# Shaping an antibody Fv against a ThiS family protein

The starting design was an antibody Fv, with a heavy chain (HC) and a light chain (LC), modelled against a ThiS family protein from Hydrocarboniphaga. All structures and binding effects described here were predicted by computer, and none was measured in a laboratory.

Target: MESMNTITIRFWGITARLAGAEQRVLQLSAGARVADAVEHLRLDATLSGELPRCAYAVGDDMVGLDHPLADGDELSVLPPVSGG

Starting Fv: VH: DVQLQESGPSLVKPSQTLSLTCSVTGDSITSDDWSWIRKFPGNRLEYMGYVNYLGMIFYNPSLKSRISITRDTSKNQYYLDLNSVTTEDTATYYCANGSRDYWGQGTLVTVSA VL: DIVLTQSPATLSVTPGNSVSLSCRASQSIDEFLHWYQQKSHESPRLLIKYASELESGIPSRFRGRGRGTRFRLSINSVETEDFGMYFCQQSYDLPPTFGGGTKLEIK

Predicted starting complex, target first:
Amino acid sequence: MESMNTITIRFWGITARLAGAEQRVLQLSAGARVADAVEHLRLDATLSGELPRCAYAVGDDMVGLDHPLADGDELSVLPPVSGG
Amino acid sequence: DVQLQESGPSLVKPSQTLSLTCSVTGDSITSDDWSWIRKFPGNRLEYMGYVNYLGMIFYNPSLKSRISITRDTSKNQYYLDLNSVTTEDTATYYCANGSRDYWGQGTLVTVSA
Amino acid sequence: DIVLTQSPATLSVTPGNSVSLSCRASQSIDEFLHWYQQKSHESPRLLIKYASELESGIPSRFRGRGRGTRFRLSINSVETEDFGMYFCQQSYDLPPTFGGGTKLEIK
Repeated sequence: MESMNTITIRFWGITARLAGAEQRVLQLSAGARVADAVEHLRLDATLSGELPRCAYAVGDDMVGLDHPLADGDELSVLPPVSGG
Repeated sequence: DVQLQESGPSLVKPSQTLSLTCSVTGDSITSDDWSWIRKFPGNRLEYMGYVNYLGMIFYNPSLKSRISITRDTSKNQYYLDLNSVTTEDTATYYCANGSRDYWGQGTLVTVSA
Repeated sequence: DIVLTQSPATLSVTPGNSVSLSCRASQSIDEFLHWYQQKSHESPRLLIKYASELESGIPSRFRGRGRGTRFRLSINSVETEDFGMYFCQQSYDLPPTFGGGTKLEIK
């Protein structure tokens, strides 16, 4: 049985509307990084246009695309905040 | 309009903590991300860190053991603490919003004995 | 960290002429490159976001182009208020980083 990590994706702002949910669960191989989760999300045509400008967080920490993901991590997808 | 204003000491001694306040008017700090950026002598800019609208934090790894960014939503202020400063921390410190279309006017902090 | 290299370090121009400033990234940053102007004794001012999107209130003589590792900021018909420092900044990955700047000065 291959080793898989369960990652919870939290959607904020417009990404929640585009996803049709506040969260999704992904199964990713051990050693996966934020970039791998984002690649899975790009398969959703409704999200793919917004994802390039999003920021990402694991728990309360903002992270880059090369940040490793561990089993049980919560990855937030954060669209840019526009000023007034 | 959004306005940002840095305040704090202009002179800090080595090994002490540099503490700065950014006062924000014209918008709630819960509506945006808020950054600290510094400019060294010689025109080098460094992105120090930010707090996002949900209270999530980024710290530049070069500063991670020394930096703290917090906010007080009731005062509409956010703060920089940089501990264990050296003369290498002498710079002009700016606060800015997440999209960086609003900046404070900057405050020069000199670290000297 | 992603390194941004700006060239030239100094660019002298007579008002009315056009210039182009370069920013090169150490790896692909797609379109996540932003340009700032900073005049003496002022805070940085955002000019261009996402390589080519002109910020509200910025004159149309400013134009950004590029994708990947090579980016340019063009100023058509330089005006006297355009002299100062110009910085590029990437938002592709953390930490955000800035280029070393180009000084635009009067010839």

Numbering runs sequentially along each chain. Binder residues carry HC or LC, and unprefixed residues belong to the target.

HC CDR2 lay along a target loop, where HC Ile57 formed backbone hydrogen bonds with Asp60 and Met62. HC Tyr53 and HC Leu54 reached Val81 and Trp12. LC CDR3 followed the same loop from Met62 to Leu65, while LC CDR1 and CDR2 gathered around the helical Pro52 and Arg53.

Each mutant was compared with the parent, meaning the best design up to that point.

## Around Met62 and Arg53

The first mutant was HC Y50D/LC P96Y, and its predicted affinity improved. The smaller HC Asp50 still rested against Met62, so an aromatic ring was not required there. HC Asn52 joined it as HC Met56 left Met62, and LC Asp93 settled against Leu65. LC position 96 made no lasting contact before or after. Neither mutation could be credited alone, and both entered the parent.

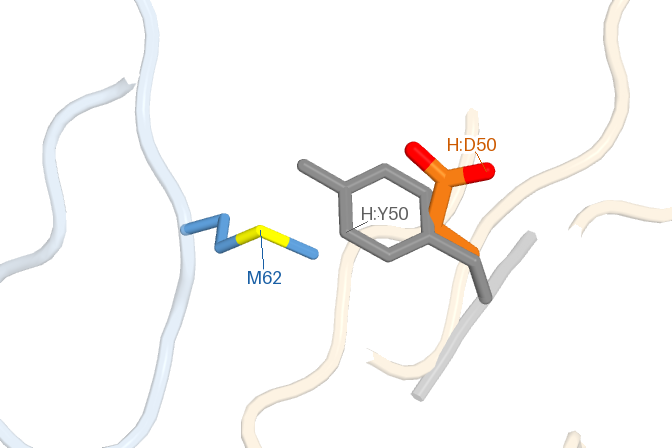
HC Y50D beside Met62, with the old side chain gray, the new one orange and the target blue. Only one of the repeated predictions is pictured each time, with dashes for its possible hydrogen bonds; the text goes by what most predictions agree on, which may be fewer bonds.

The HC F58I/LC Y50F mutant probably bound much worse, and no reliable binding pose emerged. HC Phe58 had covered Met62, and LC Tyr50 had lain against Arg53. The loss of a flat ring beside the methionine, or of a hydroxyl near the arginine, may have been responsible.

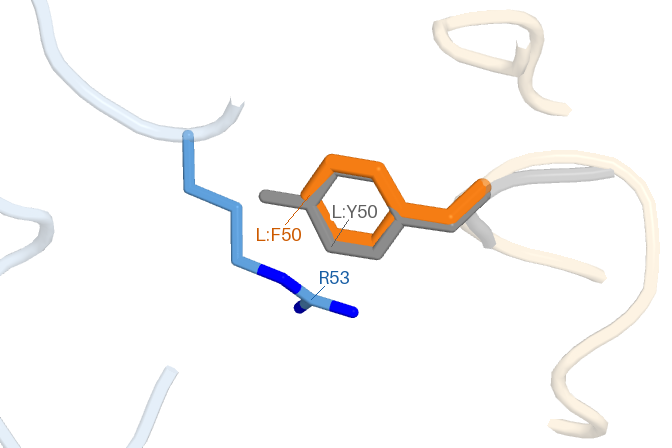
LC Y50F near Arg53, overlaid on the parent's pose.

With HC S31N/LC E53D in place, the binder was predicted to roughly match the parent. HC position 31 only grazed Val81 with either residue. The shorter LC Asp53 lost the salt bridge that glutamate had made to Arg53, suggesting that this ion pair was dispensable. The mutations were not kept.

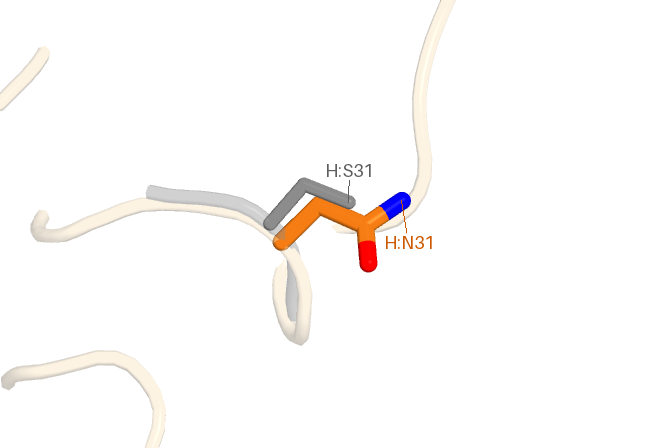
HC S31N, with no target residue close enough to be drawn.

HC D50Q/HC D101G/LC D30S appeared favorable to predicted binding and became the new parent. HC Gln50 kept the contact with Met62, while the other two positions stayed clear of the target. A neutral amide may suit the greasy methionine better than a carboxylate, which is costly to strip of water. However, all three mutations removed a negative charge, so their effects could not be separated.

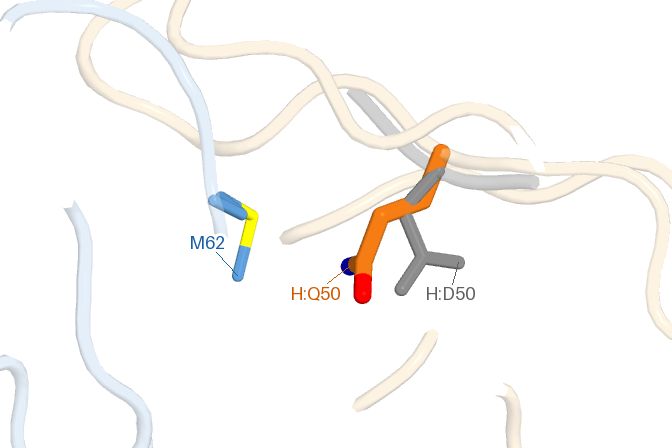
HC D50Q beside Met62.

## LC CDR3 and the edges of the site

Following HC D32I/LC D93L, computed affinity fell sharply, and the complex could not be modelled with confidence. HC Asp32 had only brushed Val81. LC Asp93 had rested on Gly64 and Leu65 and hydrogen-bonded to the Leu65 backbone, despite the like charge of nearby Asp66. Leucine removed that repulsion, but its side chain cannot form hydrogen bonds, which may have mattered more.

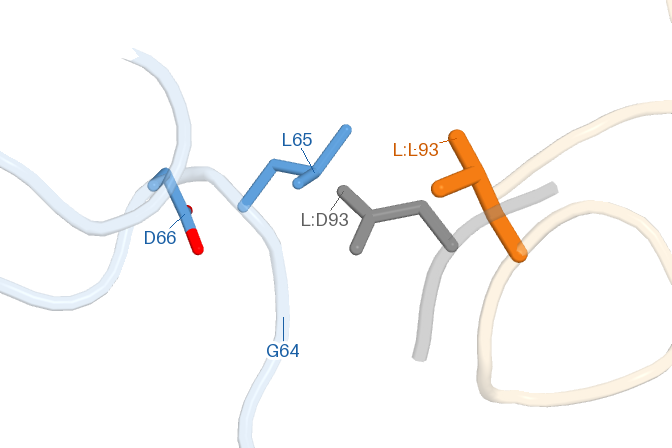
LC D93L beside Gly64, Leu65 and Asp66.

Next came LC Y50H/LC D93Y, for which predicted affinity worsened greatly, with no dependable pose. Histidine offered Arg53 a smaller ring than LC Tyr50 had, while tyrosine put a bulky group where LC Asp93 had fitted against the Leu65 backbone. Either could have disrupted the fit.

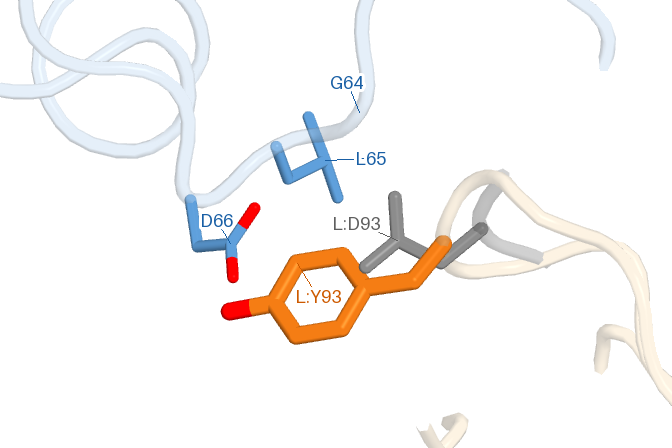
LC D93Y beside Gly64, Leu65 and Asp66.

The HC Y53V/LC E53M mutant was also expected to bind far worse, and its placement was uncertain. Valine lacked the reach of the HC Tyr53 ring that had met Val81, and methionine could not form a salt bridge with Arg53. Since losing that bridge had been tolerated earlier, the HC mutation was the likelier cause.

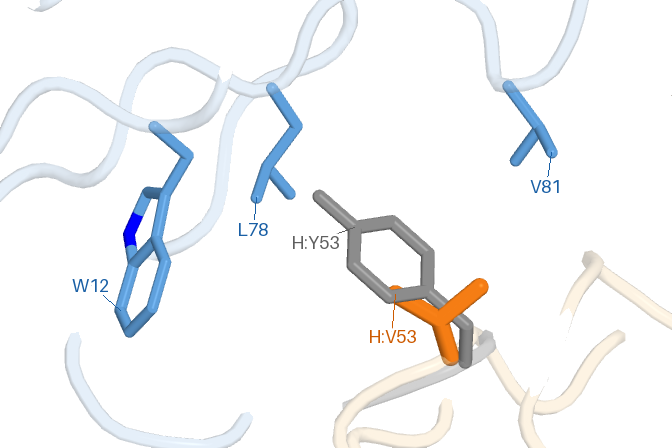
HC Y53V near Trp12, Leu78 and Val81, overlaid on the parent's pose.

Carrying HC G98L/LC D93N, the binder underperformed the parent in the prediction. LC Asn93 preserved the packing on Gly64 and Leu65 and the backbone hydrogen bond, without the charge conflict with Asp66. HC position 98 had no stable contact either way. The contacts did not explain the decline, though replacing glycine may have strained HC CDR3.

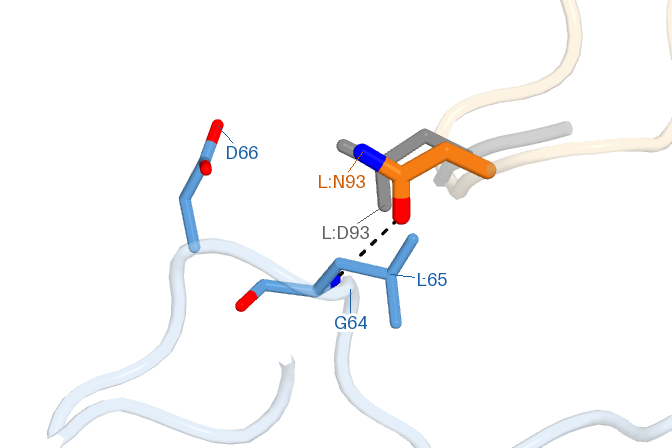
LC D93N beside Gly64, Leu65 and Asp66.

## HC CDR2 and its neighboring loops

HC N52V/HC I57Y/HC S99Q seemed highly unfavorable to binding in the model, which found no convincing pose. HC Asn52 had touched Met62, and HC Ser99 had touched Val81. HC Ile57 had bonded to Asp60 and Met62 through its backbone, which tyrosine could do in principle, but the new side chains may have pushed the loops out of register.

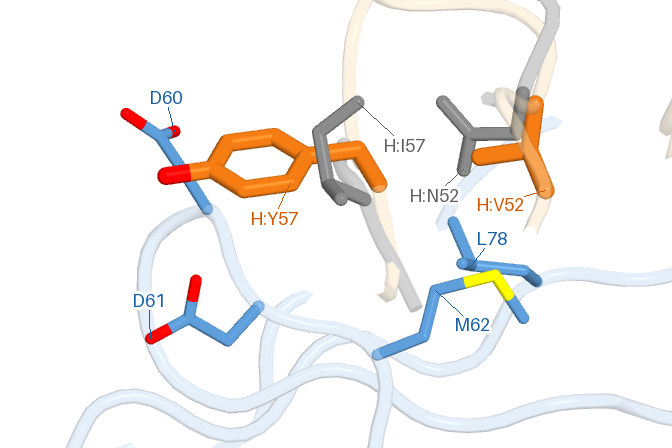
HC I57Y and HC N52V near Asp60, Asp61, Met62 and Leu78.

Predicted affinity dropped steeply after HC M56R/LC D93N, again without a trustworthy pose. HC Met56 had nestled against Ala57, Asp60 and Leu78. Arginine might seem a good partner for the aspartate, but it also brought charge to a partly hydrophobic patch. LC D93N had been compatible with the interface before, so suspicion fell mainly on the arginine.

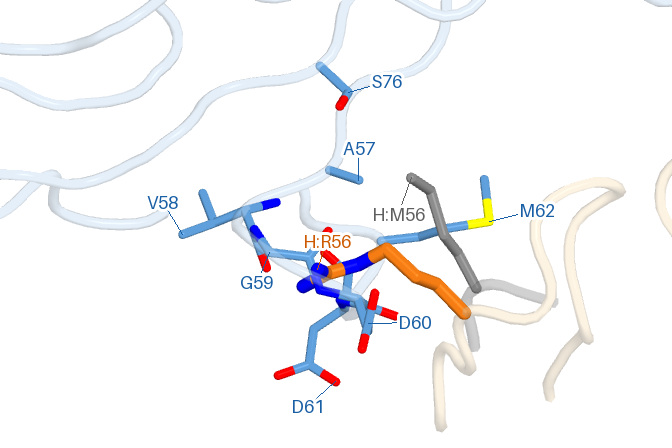
HC M56R near Ala57, Asp60 and Met62, overlaid on the parent's pose.

For HC Y53K/LC Y92R, computed affinity worsened severely, and no pose was well supported. The tyrosines had lain against Val81 and Leu65, respectively. Both mutations put a flexible, charged side chain opposite a hydrophobic one, plausibly a poor exchange at either site.

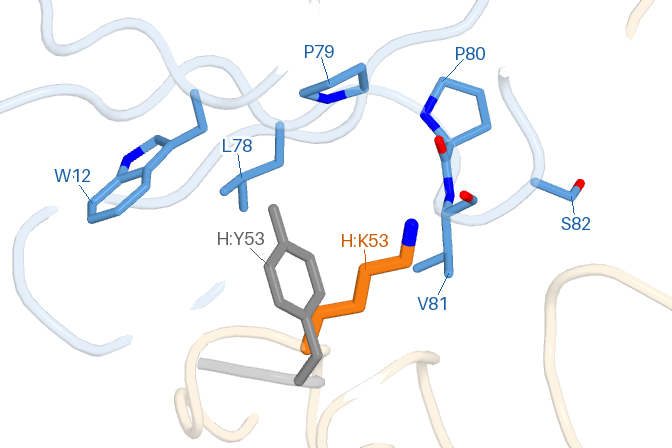
HC Y53K near Trp12, Leu78 and Val81, overlaid on the parent's pose.

The HC S99G/LC D93N/LC Y96P mutant probably bound much more weakly. HC Gly99 lost the Val81 contact and merely skimmed Gly83 and Gly84. LC Asn93 no longer hydrogen-bonded to Leu65, and LC Pro96 gave up the tyrosine's slight touch on Ala55. Because asparagine had kept that bond earlier, its loss hinted at a wider loosening.

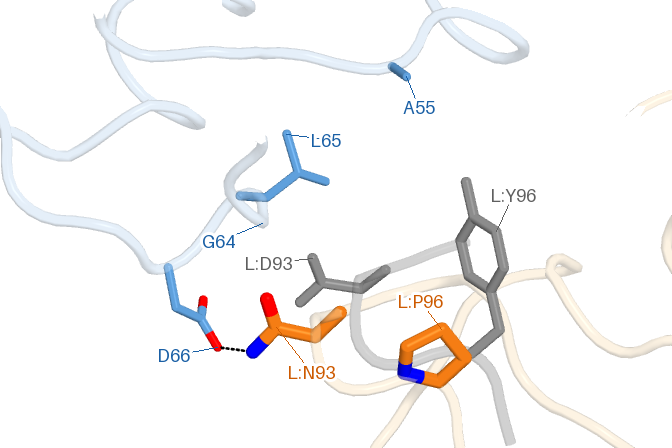
LC D93N and LC Y96P near Ala55, Gly64, Leu65 and Asp66.

With HC L54Q/HC S99N, the binder was predicted to fall far short of the parent. HC Gln54 still met Trp12, though a polar amide is generally a poorer partner than leucine for an indole ring. HC Asn99 only grazed Val81. Across the interface, LC Tyr50 and LC Glu53 lost Arg53, and LC Tyr92 lost Leu65, suggesting that the whole Fv had shifted.

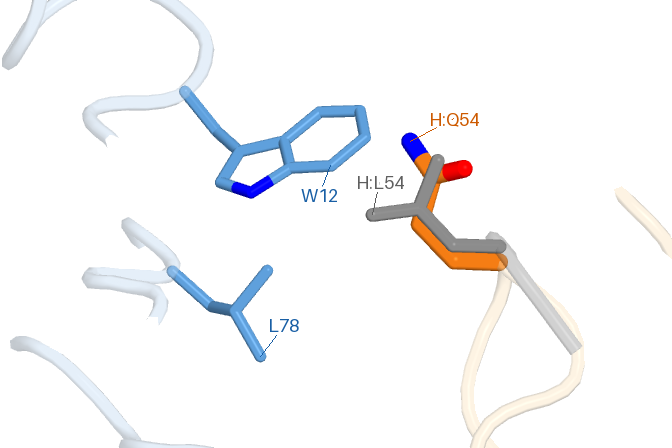
HC L54Q beside Trp12 and Leu78.

HC Y53K/LC Y50L/LC L94G looked very unfavorable to predicted binding and yielded no credible pose. It removed the rings facing Val81 and Arg53, along with the LC Leu94 side chain that had covered Met62 and Val63. With so much packing surface gone, no single mutation could be blamed.

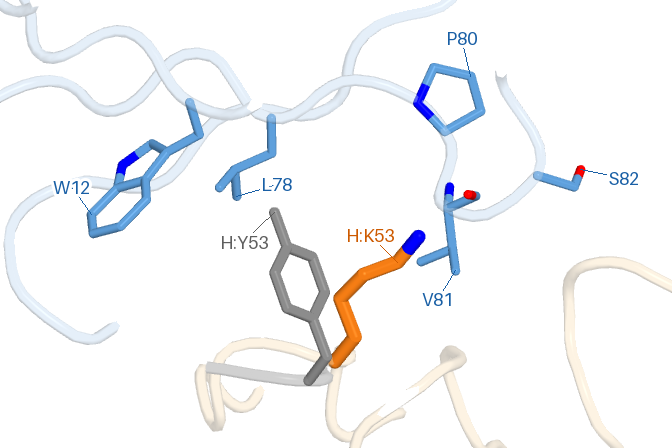
HC Y53K near Trp12, Leu78 and Val81, superimposed on the parent's pose.

Modelled affinity decreased greatly following HC N52G/HC Y53H. HC Gly52 lost Met62, and HC His53 met Leu78 instead of Val81. HC Met56 moved from Leu78 to Met62, HC Phe58 left Met62, and HC Ile57 lost its backbone bond to Asp60. LC Phe32 and LC Tyr92 made new contacts with Leu65, but these apparently did not offset the rearrangement of HC CDR2.

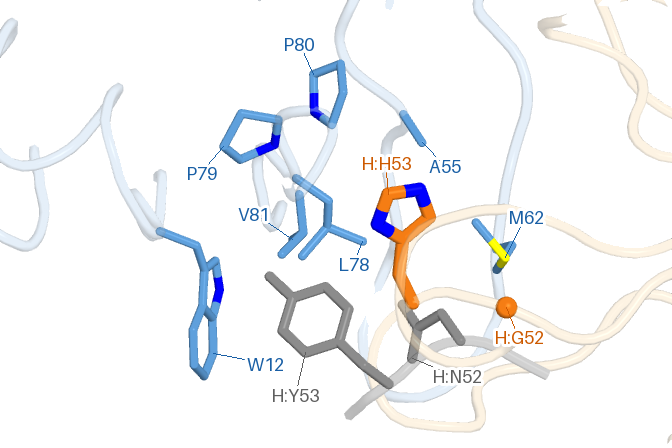
HC Y53H and HC N52G near Trp12, Met62, Leu78 and Val81.

## Pro52 and the LC loops

Next was HC S99N/LC F32A, and predicted affinity improved greatly, making it the new parent. HC Asn99 only brushed Pro80 and Val81, and LC Ala32 traded the phenylalanine's packing on Pro52 and Arg53 for a light touch on Pro52. Meanwhile, LC Ser30 and LC Tyr92 both closed onto Pro52, so removing the ring may have let the LC sit closer. HC S99N had also appeared in a much poorer mutant, which pointed toward LC F32A, although neither was tried alone.

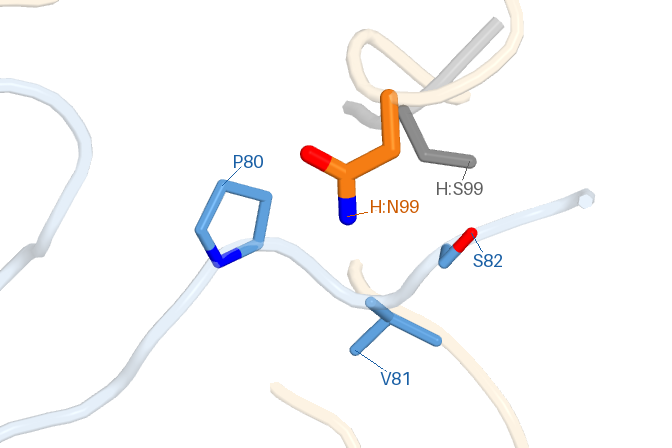
HC S99N beside Pro80, Val81 and Ser82.

The LC S30D/LC D93T/LC L94F mutant probably bound far worse than this parent and was set aside. LC Asp30 scarcely reached Pro52, LC Thr93 lost the packing and hydrogen bond at Leu65, and LC Phe94 kept Met62 but lost Val63. The new shapes and charges may have held both loops away from the target.

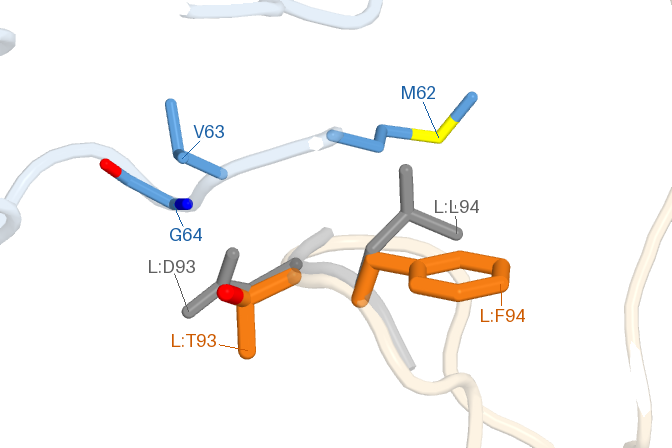
LC L94F and LC D93T near Met62, Val63 and Gly64, with the parent overlaid on the new pose.

## What the target wants from a binder

The best design overall carried HC Y50Q/HC S99N/HC D101G/LC D30S/LC F32A/LC P96Y. It was predicted to bind far better than the starting Fv, with a confidently modelled interface.

Final Fv: VH: DVQLQESGPSLVKPSQTLSLTCSVTGDSITSDDWSWIRKFPGNRLEYMGQVNYLGMIFYNPSLKSRISITRDTSKNQYYLDLNSVTTEDTATYYCANGNRGYWGQGTLVTVSA VL: DIVLTQSPATLSVTPGNSVSLSCRASQSISEALHWYQQKSHESPRLLIKYASELESGIPSRFRGRGRGTRFRLSINSVETEDFGMYFCQQSYDLPYTFGGGTKLEIK

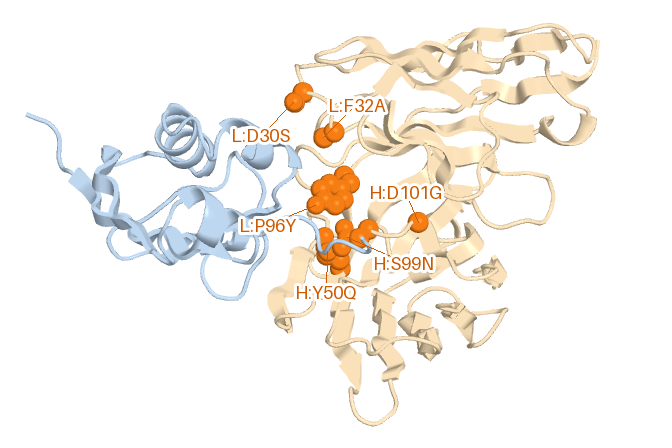
The final complex, with the target pale blue, the binder pale orange and the changed side chains as orange spheres.

Because mutations always came in groups, the preferences at individual positions remained inferences. The predictions favored enclosing Met62 with neutral side chains, namely HC Gln50, HC Asn52, HC Phe58 and LC Leu94, while HC Ile57 paired with the loop backbone. They also favored hydrophobic partners for the neighboring surface: HC Tyr53 for Val81, HC Leu54 for Trp12, and HC Met56 for Ala57 and Leu78.

On the LC side, the models favored small residues at positions 30 and 32 near Pro52, tyrosine at 92 spanning Pro52 and Leu65, and tyrosine at 50 against Arg53. Aspartate at LC position 93 supplied a compact hydrogen-bond acceptor for the Leu65 backbone, and no mutant replacing it fared as well, despite nearby Asp66. The LC Glu53 salt bridge seemed less important.

The predictions argued against putting positive charges on the hydrophobic patches, trimming the aromatic rings that faced Val81 and Met62, or making changes that pulled HC CDR2 and LC CDR3 away from the loop running from Asp60 to Leu65.